Side-chain choices in a minibinder against a CarD family regulator

The target is a CarD family transcriptional regulator from Eubacteriales, possibly one domain of the full protein.

Target sequence: MFHIGDQIVHPLHGAGVIEDIVERTIDGTPAQYYALRPAFGDTQLFIPVDSCEKLGIRPVCSRAQAEAFLHKLDDVARSEDKGWNQRYRENMLHIRSGDLLEVAQVVKNLAERDRERGLSTGEKKMLASAKQILASELAFSLGISPEEAGNLIRQRLCI

The starting binder has 68 residues: GVKEVYEILEEGAKTDDLVLPLLQAMKENDIEPEDPGWSDQEIKYFLKDYGEMLLVSEEMIQRLIDAV

Modelled complex:
Amino acid sequence: MFHIGDQIVHPLHGAGVIEDIVERTIDGTPAQYYALRPAFGDTQLFIPVDSCEKLGIRPVCSRAQAEAFLHKLDDVARSEDKGWNQRYRENMLHIRSGDLLEVAQVVKNLAERDRERGLSTGEKKMLASAKQILASELAFSLGISPEEAGNLIRQRLCI
Amino acid sequence: GVKEVYEILEEGAKTDDLVLPLLQAMKENDIEPEDPGWSDQEIKYFLKDYGEMLLVSEEMIQRLIDAV
Repeated sequence: MFHIGDQIVHPLHGAGVIEDIVERTIDGTPAQYYALRPAFGDTQLFIPVDSCEKLGIRPVCSRAQAEAFLHKLDDVARSEDKGWNQRYRENMLHIRSGDLLEVAQVVKNLAERDRERGLSTGEKKMLASAKQILASELAFSLGISPEEAGNLIRQRLCI
Repeated sequence: GVKEVYEILEEGAKTDDLVLPLLQAMKENDIEPEDPGWSDQEIKYFLKDYGEMLLVSEEMIQRLIDAV
């Protein structure tokens, strides 16, 4: 169970802070929700307390884990080109894993493709989301601004 | 089209707390009713992948996809 002030990661929305725990009644059934403030964006998310494990909600990684991740970014290589449907699905599976290196693979693949060939609208949004997921978690774990975290990611991925 | 997807999401969010985050994700990704900017296939994959990750029921996900 998380507490107000805890820094957590949502696999699709990135890292944020729990600002409140509220009760809501849906169809006559009361349930508790975390009110999450993502690091990026203006909108609170309400996450059912009982769904956190299934949703893949976890604490932000430690500073040591973030530093180890940064060292491993040098090993991330662009995957080979495939058809659009297959690329999109594979990149989404990487994001869904919640693994920082798998999400970094998405950023590498899409950023380089955008430079060379351009991205579809959906791919541009996926790239932006993957960057926000990484930058938000690193910002909390390293105690730096999201902008600084984004710069580190770009530097290490050579993008 | 996307307008019908939003109508389904907005109505579903009134009675299913797992639908509201999917509605929010649509808005955050600028998938808009009149000019979504996304292809139909991209929207269908979005609904499937985000819906599954957000634990939206398979029935609701298929209903949304069918509305695209």

The site on the target spans strands and loops around H10 to H13, R24, Y33 and T43 to P48, along with mostly helical stretches at S51 to L55, W84 to R96 and S120 to S129. Every structure and binding effect described here is computed, not measured.

Each design edits the parent, meaning the best binder so far. The first parent is the starting sequence, which has no reliable predicted placement on the target.

Q: What does G37→Q/Y50→V do, with one edit in a binder loop and the other in helix 3?

A: The pair is disfavored by the calculation. It removes a flexible glycine and an aromatic ring, but neither binder docks reliably, so contacts cannot explain the result.

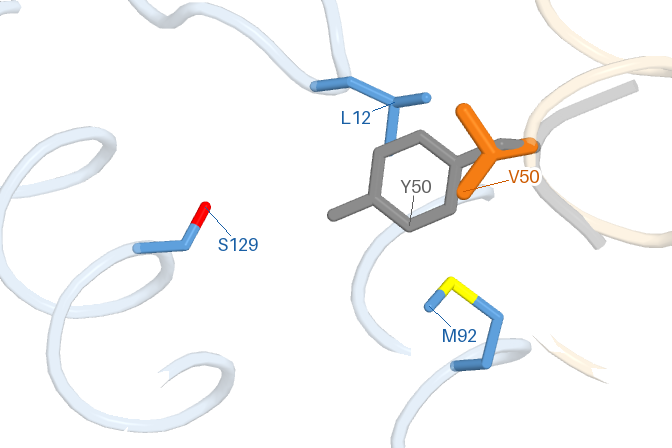
Y50→V near target L12, M92 and S129, with the old side chain gray, the new one orange and target residues blue. In every panel, a dashed line is a polar contact in that particular model; the text counts only contacts that most of the models share.

Q: What about Q24→N in helix 2?

A: This edit is predicted to be neutral. The amide survives on a shorter side chain, and the binder's placement stays uncertain.

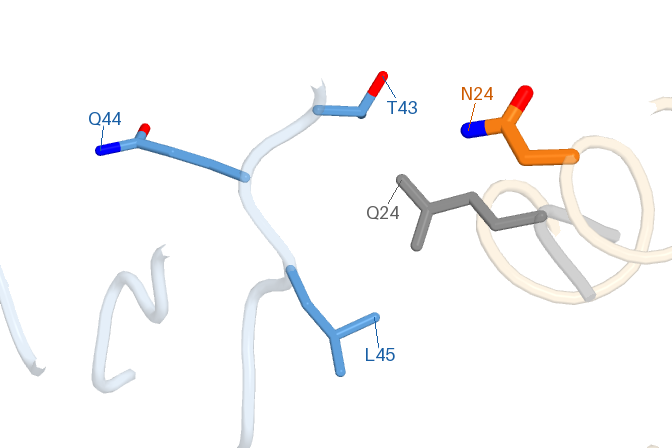
Q24→N with target T43, Q44 and L45.

Q: How does L55→G fare, in the binder loop after helix 3?

A: The predicted effect is negative. Glycine gives up a hydrophobic side chain and loosens the backbone, though without a trustworthy complex either explanation is conjecture.

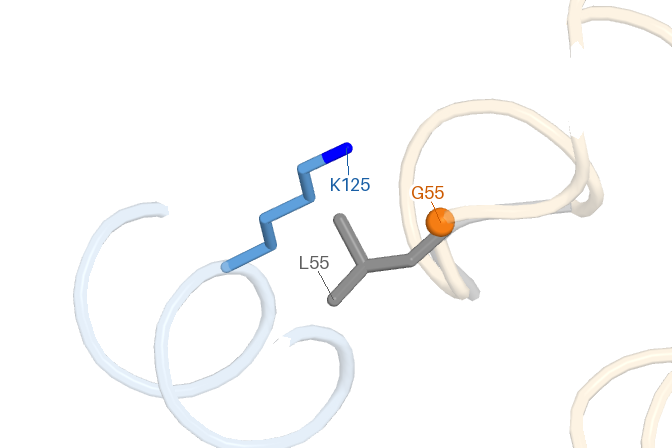
L55→G with target K125, the old binder overlaid on the new pose.

Q: Does D49→V in helix 3 matter?

A: The calculation shows little preference. Trading a carboxylate for a small hydrophobic group leaves the docking unresolved.

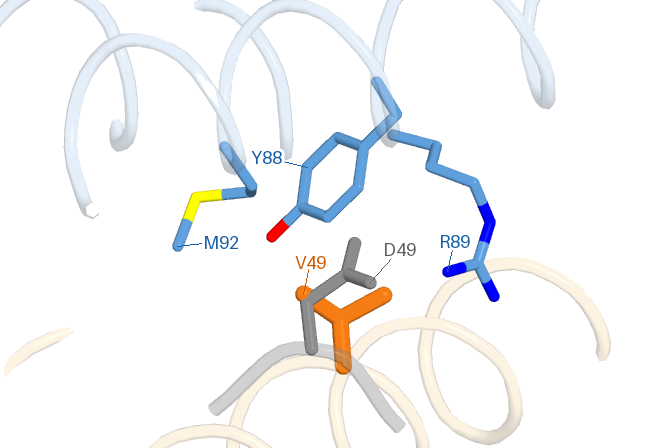
D49→V with target Y88, R89 and M92.

Q: And the loop edit G37→N?

A: Its predicted effect is negligible. There are still no dependable contacts to interpret, and the starting sequence remains the parent.

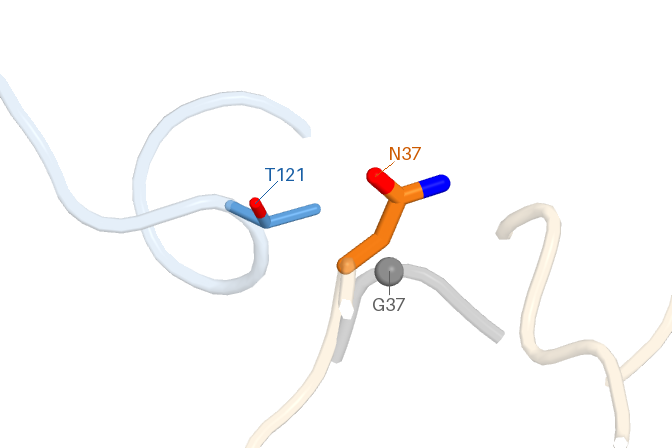
G37→N with target T121.

Q: What happens with L54→Y in helix 3?

A: It is strongly favored by the calculation, and this design becomes the parent. The binder now takes a well-defined position, with Y54 lying against target L12 and H13 and hydrogen bonding to H13. Tyrosine plausibly suits this patch because it offers a ring to the leucine and a polar group to the histidine.

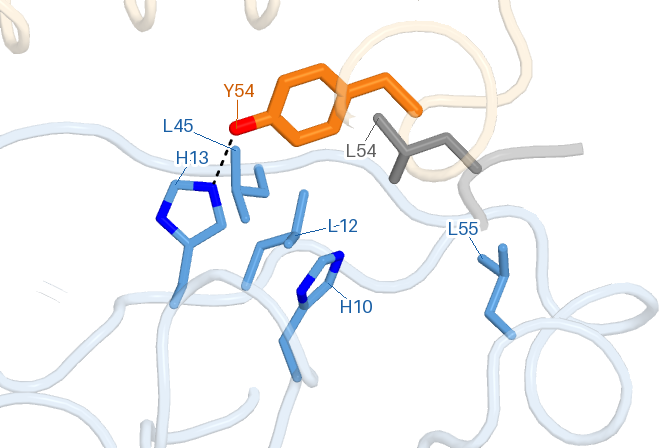
L54→Y with target H10, L12, H13, L45 and L55.

Q: What follows from Y45→F, also in helix 3?

A: The edit is predicted to be deleterious. Y45 rests against target W84, Y88 and R89 and hydrogen bonds to N85. Phenylalanine touches W84, N85 and Y88 but loses the bond and the R89 contact, suggesting that the hydroxyl matters. Binder P21 also parts from target L45.

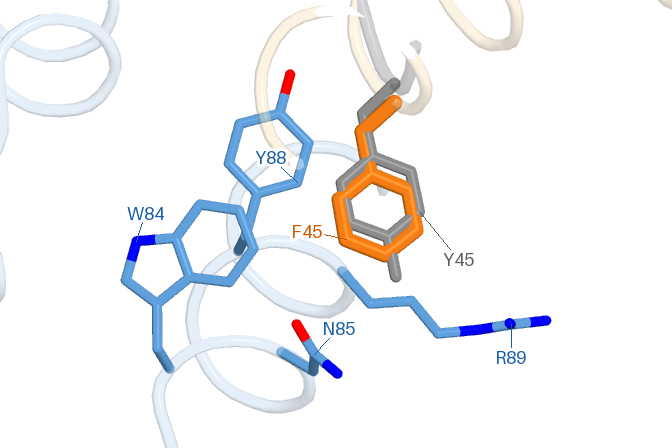
Y45→F with target W84, N85, Y88 and R89.

Q: How does Y54→E compare with the parent?

A: The predicted effect is strongly negative. The ring that meets target L12 and H13 is gone, and the placement becomes uncertain again. Glutamate can accept hydrogen bonds, so polarity alone appears insufficient here.

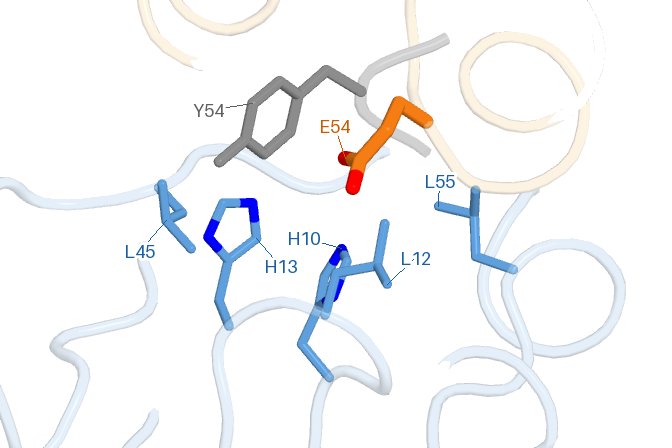
Y54→E with target H10, L12, H13, L45 and L55.

Q: What does D30→G do in the loop after helix 2?

A: It is predicted to be neutral. D30 forms a salt bridge with target K125, whereas glycine makes no lasting contact. That charge pair seems dispensable.

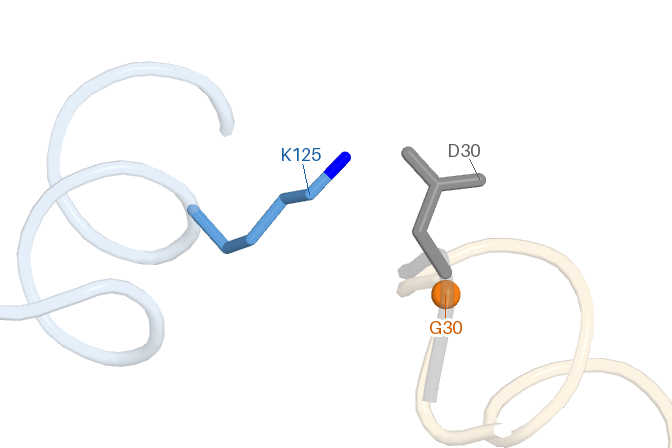
D30→G with target K125.

Q: What if helix 3 carries D49→F/Y54→L?

A: The calculation strongly disfavors this design. D49 touches target M92 and pairs with R96, while phenylalanine lies against R89 and M92 with no salt bridge. L54 keeps target L12 but loses H13.

Elsewhere, binder D17 gains contacts with target I26 and Y33, but P21 leaves target L45, and the hydrogen bonds from E28 to target T43 and Y45 to target N85 disappear. Restoring the starting leucine is a likely cause, although F49 may contribute.

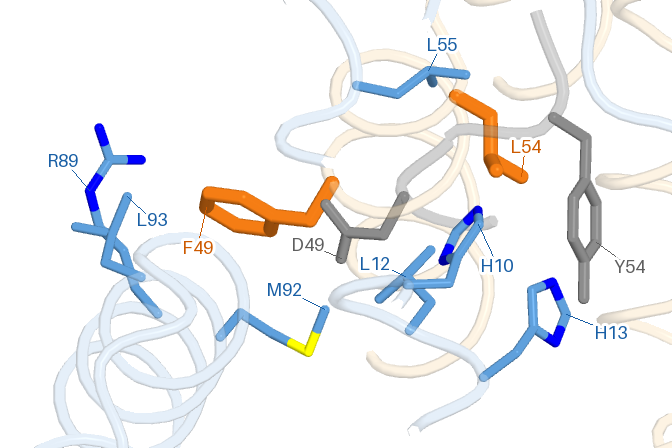
D49→F/Y54→L with target H10, L12, H13, L55, R89, M92 and L93.

Q: And D17→H/Y54→L, spanning helices 2 and 3?

A: This pair is predicted to be highly deleterious. H17 trades a salt bridge with target R24 for packing against I26 and Y33. L54 only grazes target H10, L12 and L55, with no bond to H13.

Binder L55 picks up target K54, but the same P21, E28 and Y45 interactions vanish as in the previous design. The shared losses point toward the shared edit, Y54→L.

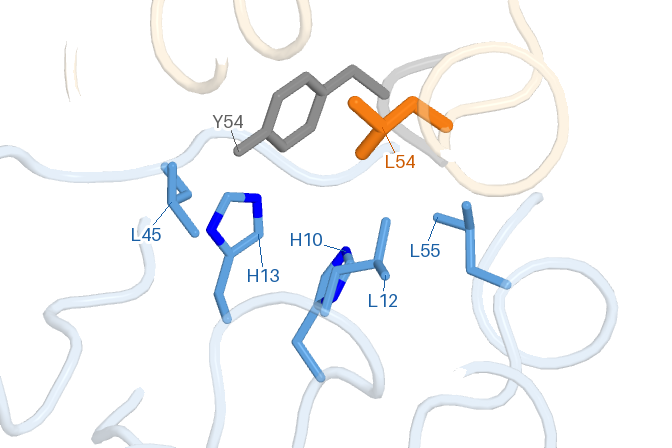
Y54→L with target H10, L12, H13, L45 and L55.

Q: What comes of D17→L/P21→N in helix 2?

A: The predicted effect is positive, and both edits join Y54 in the new parent. L17 replaces the salt bridge to target R24 with packing against R24, Y33 and F46. N21 keeps proline's contact with target L45, adds F46 and hydrogen bonds to the F46 backbone.

Binder L18 now reaches target Y33 and P48, and L20 reaches target F46, while D49 and M53 lose packing against target R96 and L55, respectively. Helix 2 seems to fit the target's strands more closely, but the credit cannot be divided between the edits.

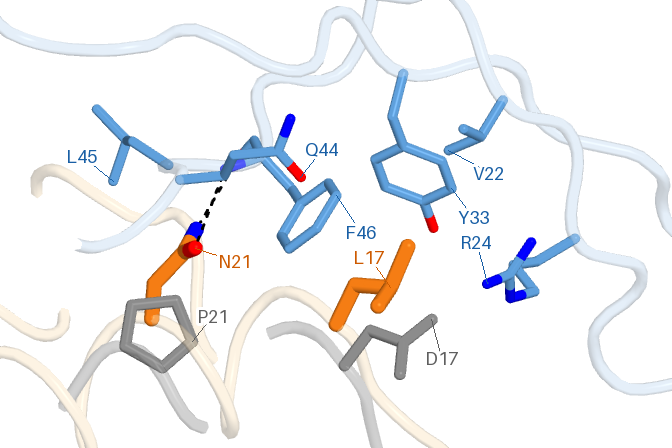
D17→L/P21→N with target V22, R24, Y33, Q44, L45 and F46.

Q: How does the loop edit W38→Q fare?

A: It is neither favored nor disfavored, so W38 stays. Tryptophan covers target T121, G122 and K125, while glutamine keeps only T121. Binder E42 gains packing against target G122, which may compensate.

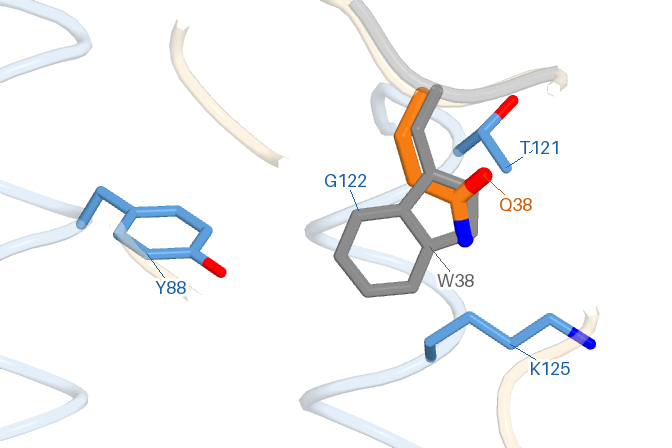
W38→Q with target Y88, T121, G122 and K125.

Q: What about D30→L?

A: The predicted effect is neutral. Leucine merely brushes target K125, and binder Y45 gains packing against target R89. As with glycine, losing the salt bridge appears to cost little.

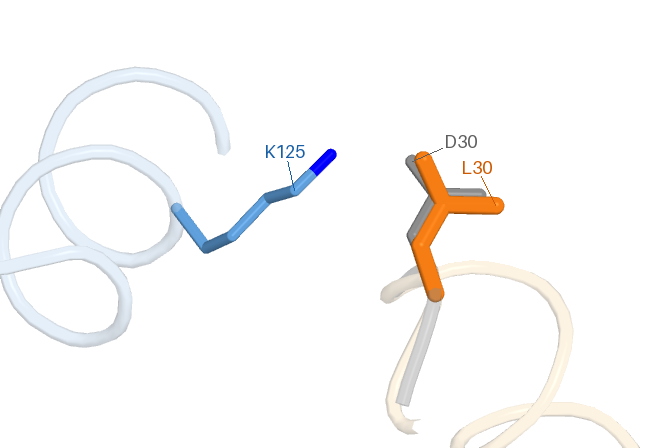
D30→L with target K125.

Q: Does M26→F in helix 2 change anything?

A: The calculation rates it about level with the parent. Neither side chain makes a persistent target contact, which probably explains the tolerance.

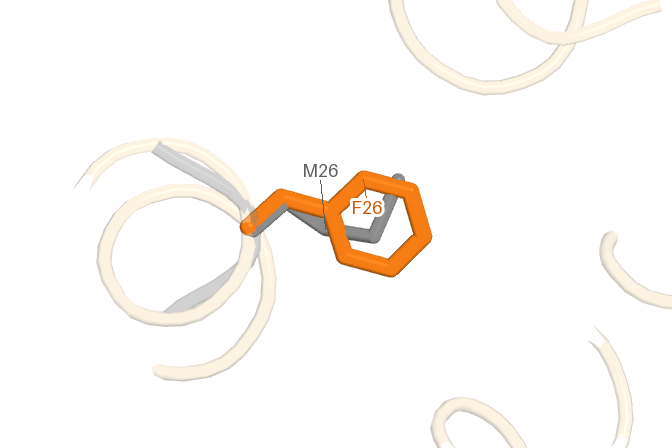
M26→F, with no target residue near enough to draw.

Q: What is the effect of D30→W/E42→L, in the loop and helix 3?

A: Together they are strongly disfavored. W30 touches target K125 without a salt bridge. L42 keeps target W84 and adds Y88, but forfeits glutamate's hydrogen bonds to target S120 and the G122 backbone. Binder G37 also loses its backbone bond to target T121, and W38 leaves target K125.

Since other replacements of D30 are tolerated, suspicion falls on E42→L, though a bulky W30 cannot be ruled out.

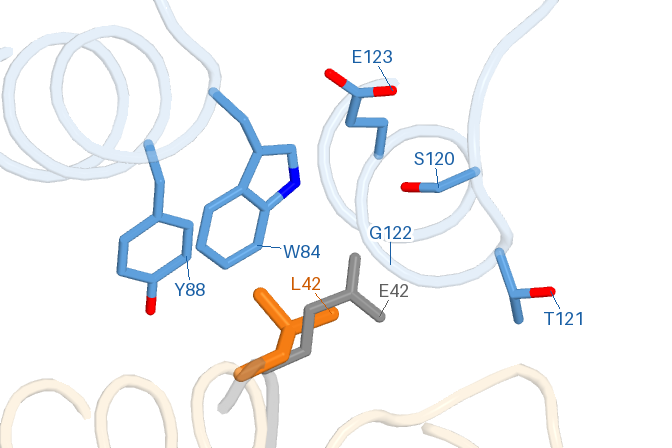
E42→L with target W84, Y88, S120, T121, G122 and E123.

Q: How does Q24→N/L55→G behave on this parent?

A: The combination is predicted to be neutral and is not kept. Q24 rests against target T43, while N24 only skims T43 and Q44. Binder L55 meets target P48, K54 and L55, while glycine scarcely reaches the last of these.

Binder Y54 shifts from target L12 to H10, and the M53 backbone gains a hydrogen bond to that histidine. This rearrangement may offset the lost packing. Because L55→G alone is disfavored on the starting binder, its effect seems to depend on context.

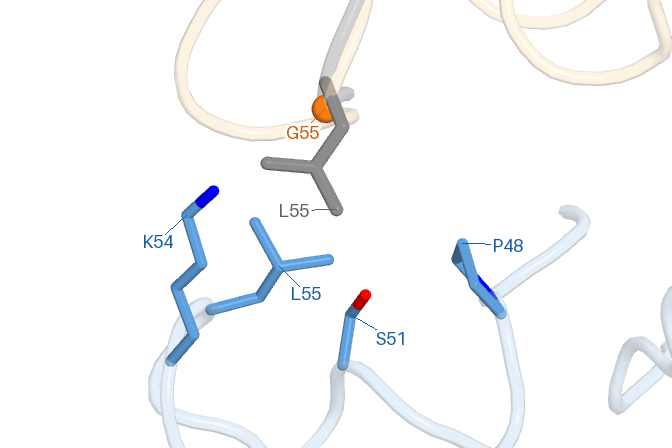
L55→G with target P48, S51, K54 and L55.

The best design overall carries D17→L/P21→N/L54→Y. The calculation favors it by a wide margin over the start and models its interface with confidence.

Its sequence is: GVKEVYEILEEGAKTDLLVLNLLQAMKENDIEPEDPGWSDQEIKYFLKDYGEMYLVSEEMIQRLIDAV

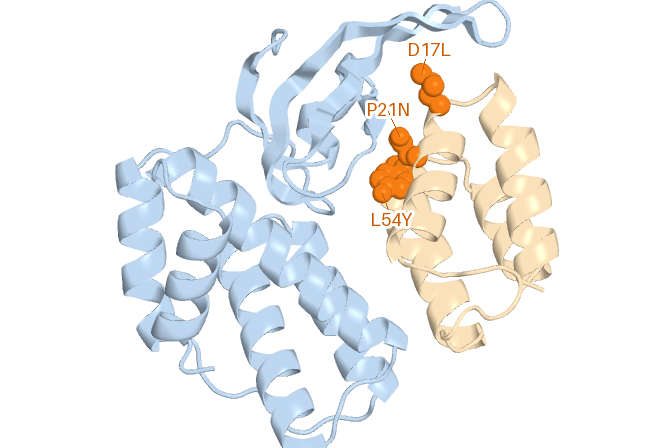
The final complex, with the target pale blue, the binder pale orange and side chains that differ from the start as orange spheres.

The predictions most clearly favor tyrosine at binder position 54, where it lies against target L12, H13 and L45 and hydrogen bonds to H13. They also prefer tyrosine at 45, with its ring against target W84 and Y88 and hydrogen bonds to N85 and R89. On helix 2 they favor hydrophobic L17 together with the amide of N21, which meet the target's aromatic Y33 and F46 and the F46 backbone. Glutamate at 42, bonded to target S120 and G122, is probably worth keeping.

Binder positions 26, 30 and 38 tolerate the single replacements tried, so a modelled contact, even a salt bridge, need not be essential. The predictions argue against leucine or glutamate at 54, phenylalanine at 45, and W30 combined with L42. This target appears to want hydrophobic packing accompanied by well-placed hydrogen bonds.